Tuning a nanobody against a tautomerase family protein

The target is a tautomerase family protein from Pseudomonadota, and the binder is a nanobody (VHH).

Target sequence: MPFIHIKSLPFTKSSDVAAVLEGLSRDFAKQTGIELKHIHATWEFLRPGHYAVAGKTRRRQPKTSHPLLVDLLSPDLNGAESIEIMLSCLASSLARRTGISRKNIFINHRQARSGMVFDAGTVEHW

Starting nanobody: QVQLVESGGGLVQAGGSLRLSCAASGATLTTGIMTWFRQAPGKEREFVAAVRLSDGYTTYLPSVKGRFTISRDNAKNTVYLQMSSLKPEDTAVYYCGGLPPIVASLRDGVKYWGQGTQVTVSS

Co-folded model of the target and the binder:
Amino acid sequence: MPFIHIKSLPFTKSSDVAAVLEGLSRDFAKQTGIELKHIHATWEFLRPGHYAVAGKTRRRQPKTSHPLLVDLLSPDLNGAESIEIMLSCLASSLARRTGISRKNIFINHRQARSGMVFDAGTVEHW
Amino acid sequence: QVQLVESGGGLVQAGGSLRLSCAASGATLTTGIMTWFRQAPGKEREFVAAVRLSDGYTTYLPSVKGRFTISRDNAKNTVYLQMSSLKPEDTAVYYCGGLPPIVASLRDGVKYWGQGTQVTVSS
Repeated sequence: MPFIHIKSLPFTKSSDVAAVLEGLSRDFAKQTGIELKHIHATWEFLRPGHYAVAGKTRRRQPKTSHPLLVDLLSPDLNGAESIEIMLSCLASSLARRTGISRKNIFINHRQARSGMVFDAGTVEHW
Repeated sequence: QVQLVESGGGLVQAGGSLRLSCAASGATLTTGIMTWFRQAPGKEREFVAAVRLSDGYTTYLPSVKGRFTISRDNAKNTVYLQMSSLKPEDTAVYYCGGLPPIVASLRDGVKYWGQGTQVTVSS
């Protein structure tokens, strides 16, 4: 951890998602002090029309609606201040690297509980 | 830099109690996470307990929950592990560790380790 999963509609203009994920990972490492090797980031494009907001669908990613949907998973050891730093870092990095306004980015943080993670061949306790 | 020194280990009979201390020097402990790990001979270092310094949140290894209590004394810059109802399987070297406030993992993220204190629980 952390694991970062981003969902969006296809962009109107071609986007280098690989470059965004790489840059996001470096920004996150720098701002949080978490070593880059722990950071996992994935991007999923939703099919055109497969994202409704207020009963409306879109085929392409709008600038001011249908926010980027981000899931952030981290251990339940991170306190409220640490979570704010992580959320703010993700929003700023994504906004800068995609051109989507911070106001059009939605991030849900979830905490992994001790004993509920299998990683590197074992169930992790903390 | 920050140095951590454990003390309070020793030999105790099963069912007994010990209080471990972890004194910090070189910086005042105000943020981050303080931890106790233990290592039995031939085994990997195992998480025991942690306290988040910002708000006092604690977490414990399931096998010690209800028997061990982690606490801190900000005035003394010290973290404690109160161990009670000790069992022979608690025999290990106990290590104090310090982590930054933002963590990816507990073991790999420890920035400062103490040298350890031996706890031996006889049957």

Numbering runs sequentially along each chain and follows no antibody scheme. The site on the target includes a largely nonpolar patch (T32, I34, S82, I85 and M86), a loop around L77 and N78, the helix residue H38, and the C-terminal H125 and W126. At the start, the binder's CDR3 sets I102 against the patch and reaches each of the other parts. CDR1 and CDR2 meet the loop, while CDR2 and the framework lie against the C terminus.

All structures and binding effects here are computed, and none has been tested by experiment. Each variant is built on the running best, initially the starting nanobody, and compared with it.

1. What does S105T, which adds a methyl group in CDR3, do to binding? Result: No appreciable change is predicted, and the running best stays. Serine only grazes target H38, whereas threonine rests against it, but the closer contact brings no evident benefit.

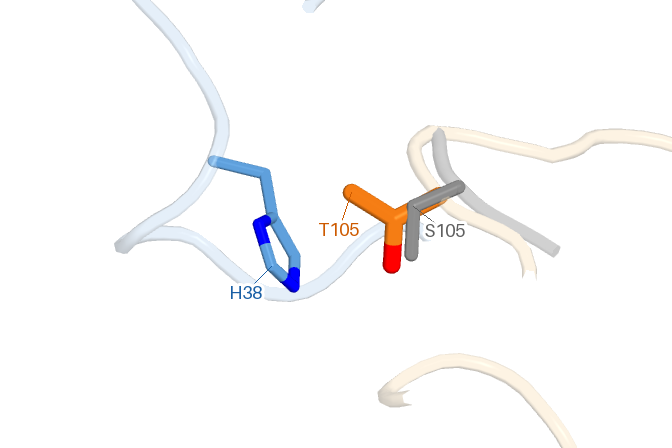
Binder substitution S105T beside target H38, with the old side chain in gray, the new one in orange and the target in blue. Throughout, dashed lines are the polar contacts of just the one model drawn; the text follows the consensus of the predictions, so the two can differ.

2. How does the CDR3 substitution P101F fare? Result: It is disfavored by the calculation and is dropped. The backbone of P101 hydrogen bonds to target S82. Phenylalanine instead occupies the nonpolar patch, and the pose shifts: binder P100 takes over the bond, and binder I102 leaves target T32 and I34 and meets P75. The new ring seems to compete for a surface that its neighbor already covers.

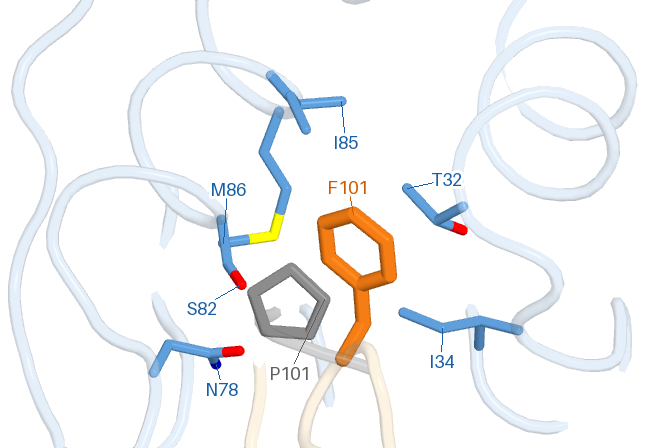
P101F, with the old binder laid onto the new pose, near target T32, I34, S82, I85 and M86.

3. What happens when S54G in CDR2 is paired with P101H? Result: The pair is predicted to impair binding and is not kept. Position 54 has no lasting target contact in either form. Histidine retains the backbone hydrogen bond to target S82 and adds one from its side chain, so the contacts do not explain the decline. Losing proline and gaining glycine could both loosen the binder's loops.

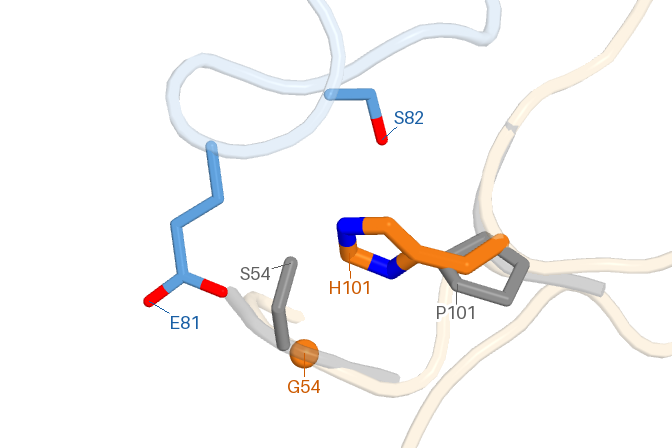
P101H and S54G, shown with target E81 and S82.

4. What follows from T59N in CDR2 together with L99A in CDR3? Result: This variant is expected to enhance affinity and becomes the running best. Like threonine, asparagine lies against target W126 and hydrogen bonds to its backbone. Position 99 makes no steady contact before or after, but binder Y57 now leans on target D76. A small adjustment of the loops may be responsible, and either substitution could cause it.

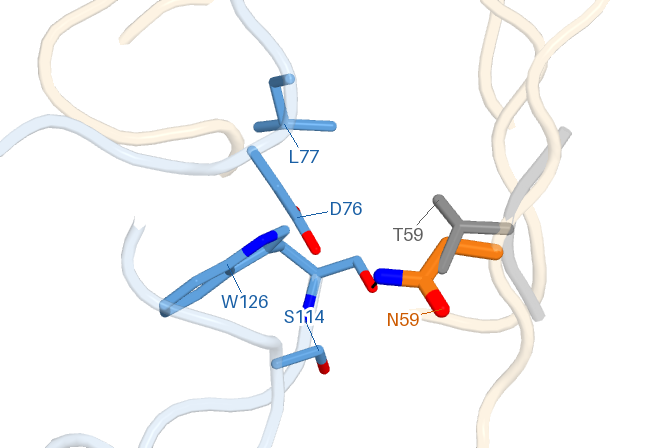
T59N among target D76, L77, S114 and W126.

5. Does L106S, a small polar replacement in CDR3, make a difference? Result: Predicted binding is about the same, so leucine stays. Leucine touches target L77 and W126. Serine keeps the W126 contact, gives up L77 and hydrogen bonds to the backbone of target H125, while binder A104 loses target I34. The new bond may offset the lost packing.

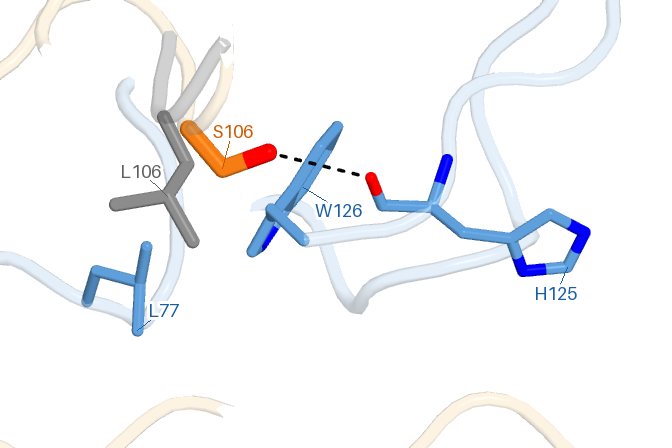
L106S with target L77, H125 and W126.

6. How does CDR2 respond to Y57E and N59E together? Result: They are predicted to impair binding severely and are discarded. In the running best, Y57 hydrogen bonds to target D76 and N59 to the backbone of target W126. The variant cannot be placed reliably on the target, so its contacts are unknown. Repulsion is a plausible cause, since the glutamates would bring negative charge near the acidic D76 and the target's C terminus.

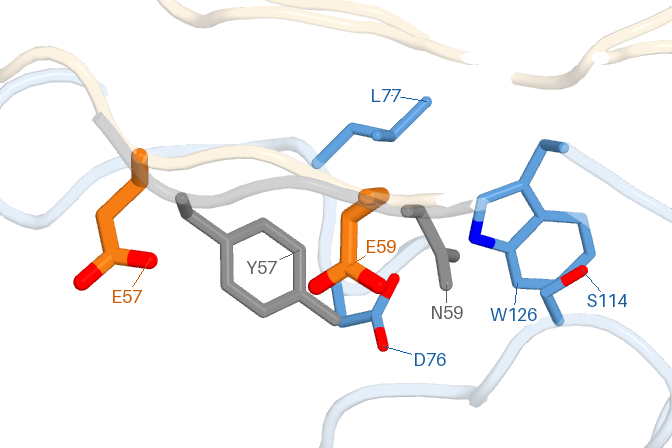
Y57E and N59E, shown with target D76, L77, S114 and W126.

7. What is the effect of G109D in CDR3? Result: The calculation favors it, and it joins the running best. Neither glycine nor aspartate steadily touches the target. Elsewhere, binder Y57 gains contact with target L77 as binder V103 loses it. That exchange offers no clear explanation, though replacing a flexible glycine may help to set the shape of CDR3.

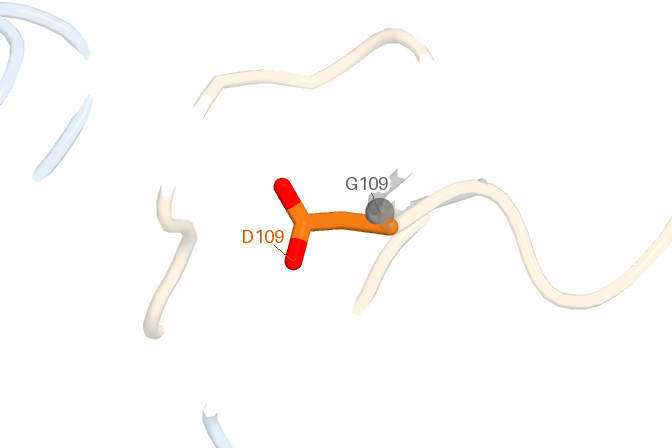
G109D, with no target residue near enough to be drawn.

8. What comes of combining I102L and D108W in CDR3? Result: The combination is expected to reduce affinity and is left behind. Leucine meets the same patch residues as isoleucine, and tryptophan lies against target H38 as aspartate does. The contacts therefore leave the cause open. Leucine may fit less snugly, or a bulky neutral ring may suit position 108 less well than a small acid.

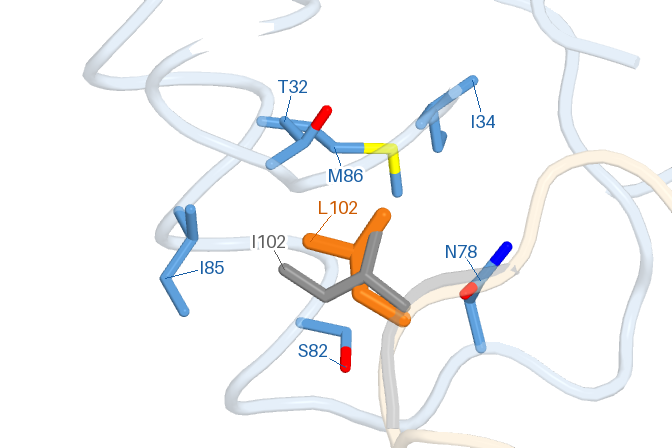
I102L against target T32, I34, S82, I85 and M86.

9. How do I102R and R107V, both in CDR3, compare with the running best? Result: They are disfavored by the calculation, and neither is retained. R102 hydrogen bonds to the backbone of target T32 and covers much of the patch, but lacks isoleucine's contact with target M86. Position 107 has no stable contact either way. Burying a charge on a nonpolar surface probably costs more than the bond returns, although R107V may contribute.

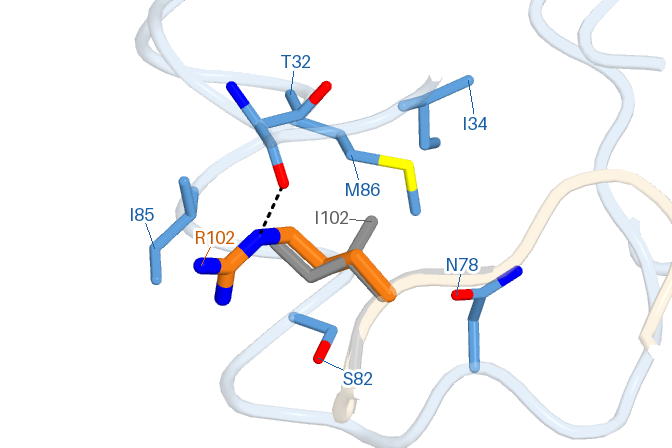
I102R against target T32, I34, S82, I85 and M86.

10. What if the same positions turn aromatic, with I102W and R107Y? Result: Expected affinity is essentially unchanged, and the running best stands. Tryptophan reaches the same patch residues as isoleucine, while Y107, like arginine, finds no steady partner. Binder A50 gains contact with target L77, and binder V103 with target P75 and L77. The patch appears to have room for a large ring, even without a net gain.

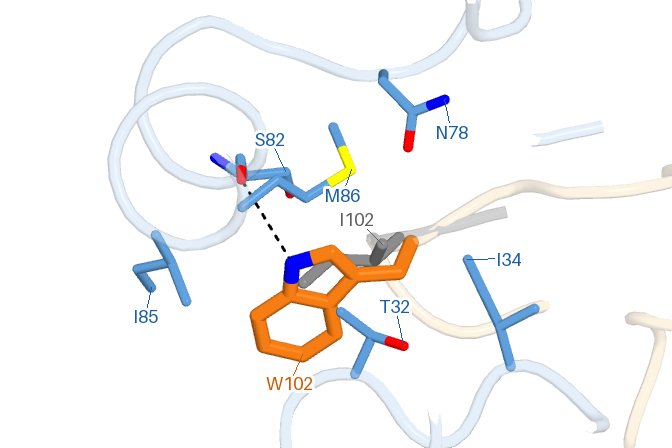
I102W against target T32, I34, S82, I85 and M86.

11. Where do the CDR3 substitutions A104V and R107S lead? Result: The calculation strongly disfavors this variant, and it is dropped. Alanine sits against target I34 and H38, and valine extends to target M1 and P2 as well. Position 107 still lacks a steady contact. Binder V103 regains target L77, and binder D108 gains a salt bridge to target K37 and a hydrogen bond to H38. These gains do not account for the outcome; perhaps branched valine crowds a space sized for alanine.

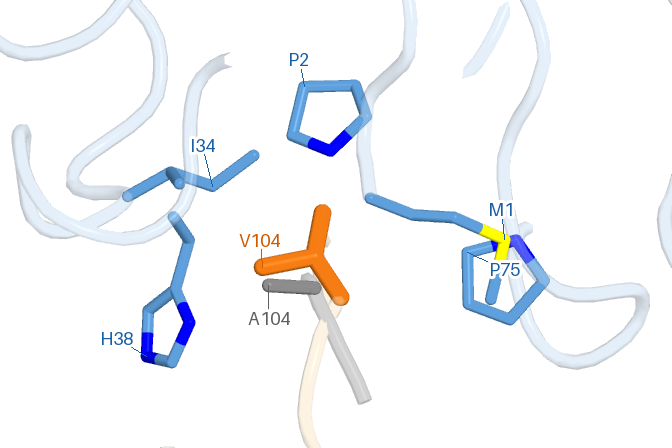
A104V among target M1, P2, I34, H38 and P75.

12. What do I33F in CDR1 and D108S in CDR3 do together? Result: A large reduction in affinity is expected, so neither is kept. Phenylalanine touches target L77 as isoleucine does, and serine replaces aspartate's packing against target H38 with a hydrogen bond. Binder V103 regains L77, but binder R52 loses its bond to the backbone of target D76 and its packing against L77 and G79. The larger ring may be displacing R52 from the loop, though the pairing prevents firm blame.

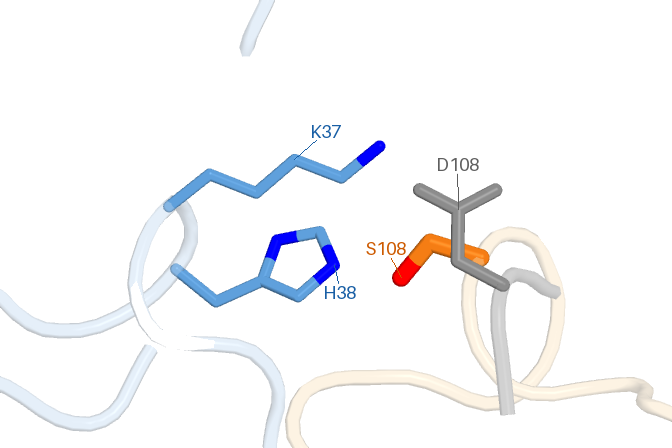
D108S beside target K37 and H38.

13. How does Y57P alone affect CDR2? Result: It is predicted to impair binding, and tyrosine remains. Tyrosine hydrogen bonds to target D76 and lies against D76 and L77. Proline holds none of these contacts, and binder R52 also loses its bond to the D76 backbone. This suggests that tyrosine both grips the loop and supports R52, although proline could also distort CDR2.

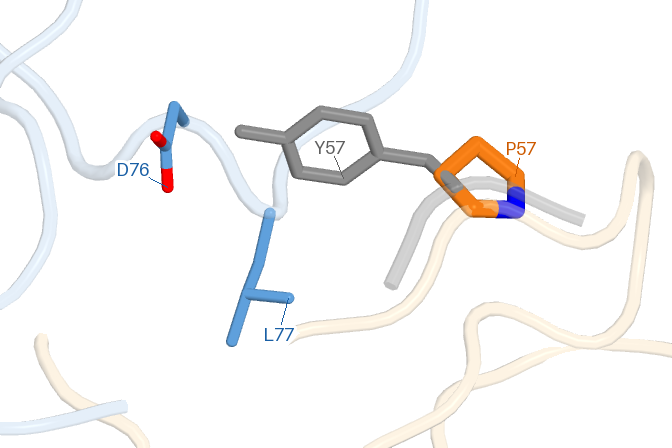
Y57P beside target D76 and L77.

14. What about A50F in CDR2 with V103Q in CDR3? Result: The pair is heavily disfavored by the calculation and is set aside. Alanine only brushes target L77, whereas phenylalanine presses on L77 and W126. Glutamine keeps valine's backbone hydrogen bond to target N78 and also touches L77. However, binder Y57 loses its hold on target D76, and binder R52 its bond to that residue's backbone. Added bulk around L77 seems to come at the expense of these polar contacts.

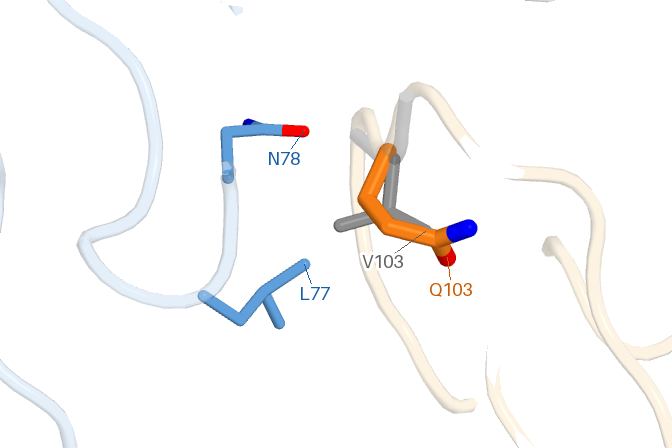
V103Q beside target L77 and N78.

15. Does R107K, which keeps the positive charge, alter anything? Result: The calculation finds little difference, and arginine stays. Neither side chain has a persistent target contact, which fits an even exchange at this CDR3 position.

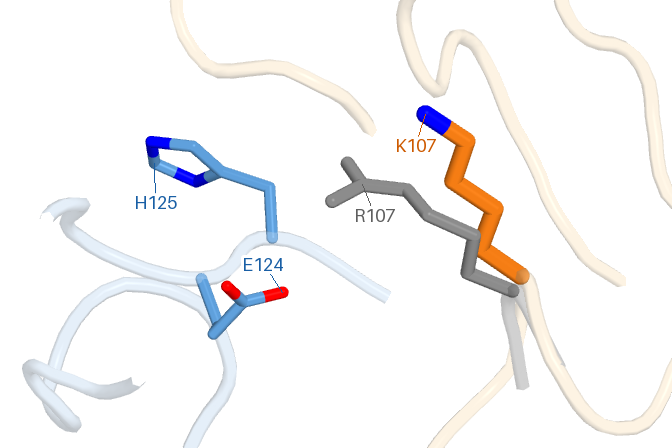
R107K, shown with target E124 and H125.

16. How do I102Y and S105D perform in CDR3? Result: They are predicted to improve binding, and both enter the running best. Tyrosine covers the same patch residues as isoleucine. Aspartate settles against target H38, where serine only skims H38 and P75. Binder A50, R52 and V103 gain packing against target L77, N78 and P75, respectively. The ring may fill the patch well and the acid may suit histidine, but their shares cannot be separated.

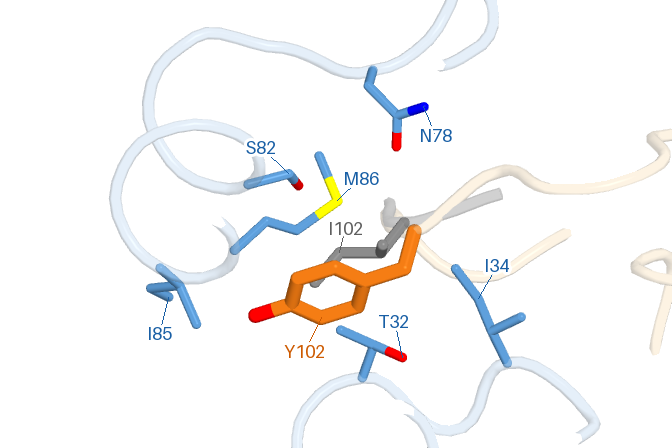
I102Y against target T32, I34, S82, I85 and M86.

17. What happens with R52N in CDR2 and Y102L in CDR3? Result: This variant is expected to reduce affinity sharply and is not adopted. Arginine hydrogen bonds to the backbone of target D76, L77 and N78 and lies along L77, N78 and G79. The shorter asparagine keeps only the bond to L77. Leucine loses tyrosine's contacts with target I34 and I85, and binder V103 loses target P75 and L77. Weakening the hold on both loop and patch probably explains the size of the effect.

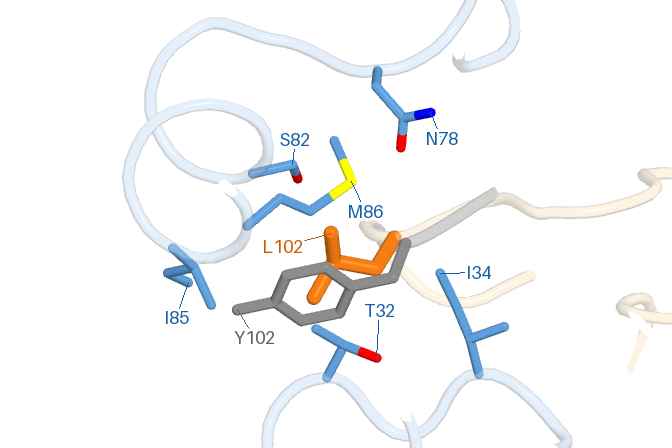
Y102L, shown with target T32, I34, S82, I85 and M86.

The best design overall is variant 16, which carries T59N, L99A, I102Y, S105D and G109D. The calculation favors it strongly over the starting nanobody, and its interface is modeled with confidence.

Final nanobody: QVQLVESGGGLVQAGGSLRLSCAASGATLTTGIMTWFRQAPGKEREFVAAVRLSDGYTNYLPSVKGRFTISRDNAKNTVYLQMSSLKPEDTAVYYCGGAPPYVADLRDDVKYWGQGTQVTVSS

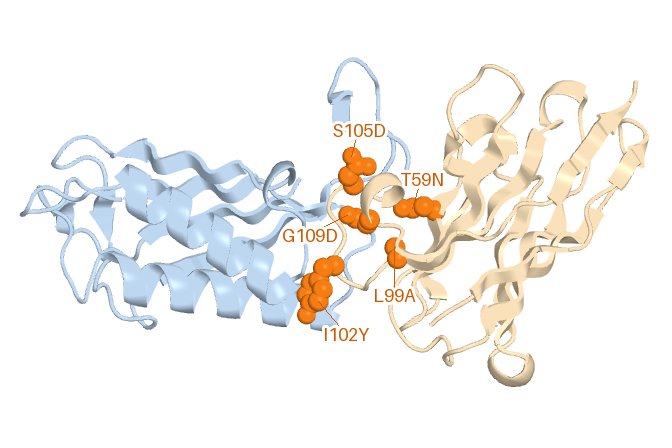
The whole final complex, with the target in pale blue, the binder in pale orange and side chains that differ from the start as orange spheres.

At the target's D76 to G79 loop, the predictions favor a binder that combines hydrogen bonds with close packing. A long arginine at binder position 52 reaches the loop's backbone, Y57 and N59 bond to target D76, and the compact I33, A50 and V103 surround target L77. On the nonpolar patch, they favor an uncharged, substantial side chain at binder position 102: tyrosine in the best design, with isoleucine and tryptophan also accommodated. Proline is preferred beside it at 101, and alanine remains the best supported choice at 104.

Small acidic side chains appear to suit the area around target H38. Binder D105 and D108 both touch it, and D108 forms a salt bridge with target K37 despite lying near target E35. Binder F47, N59, L61, P62 and L106 hold the target's C terminus, with serine tolerated at 106. Binder A99 and D109 belong to favored variants even though they make no steady contact.

The predictions argue against proline at binder position 57, paired acids at 57 and 59, and phenylalanine at 101. Evidence from combined substitutions also cautions against shortening R52, placing arginine or leucine at 102, and adding bulk at 33, 50, 103 or 104. Extra contacts alone do not ensure better predicted binding, and every variant that gives up a hydrogen bond to target D76 is disfavored.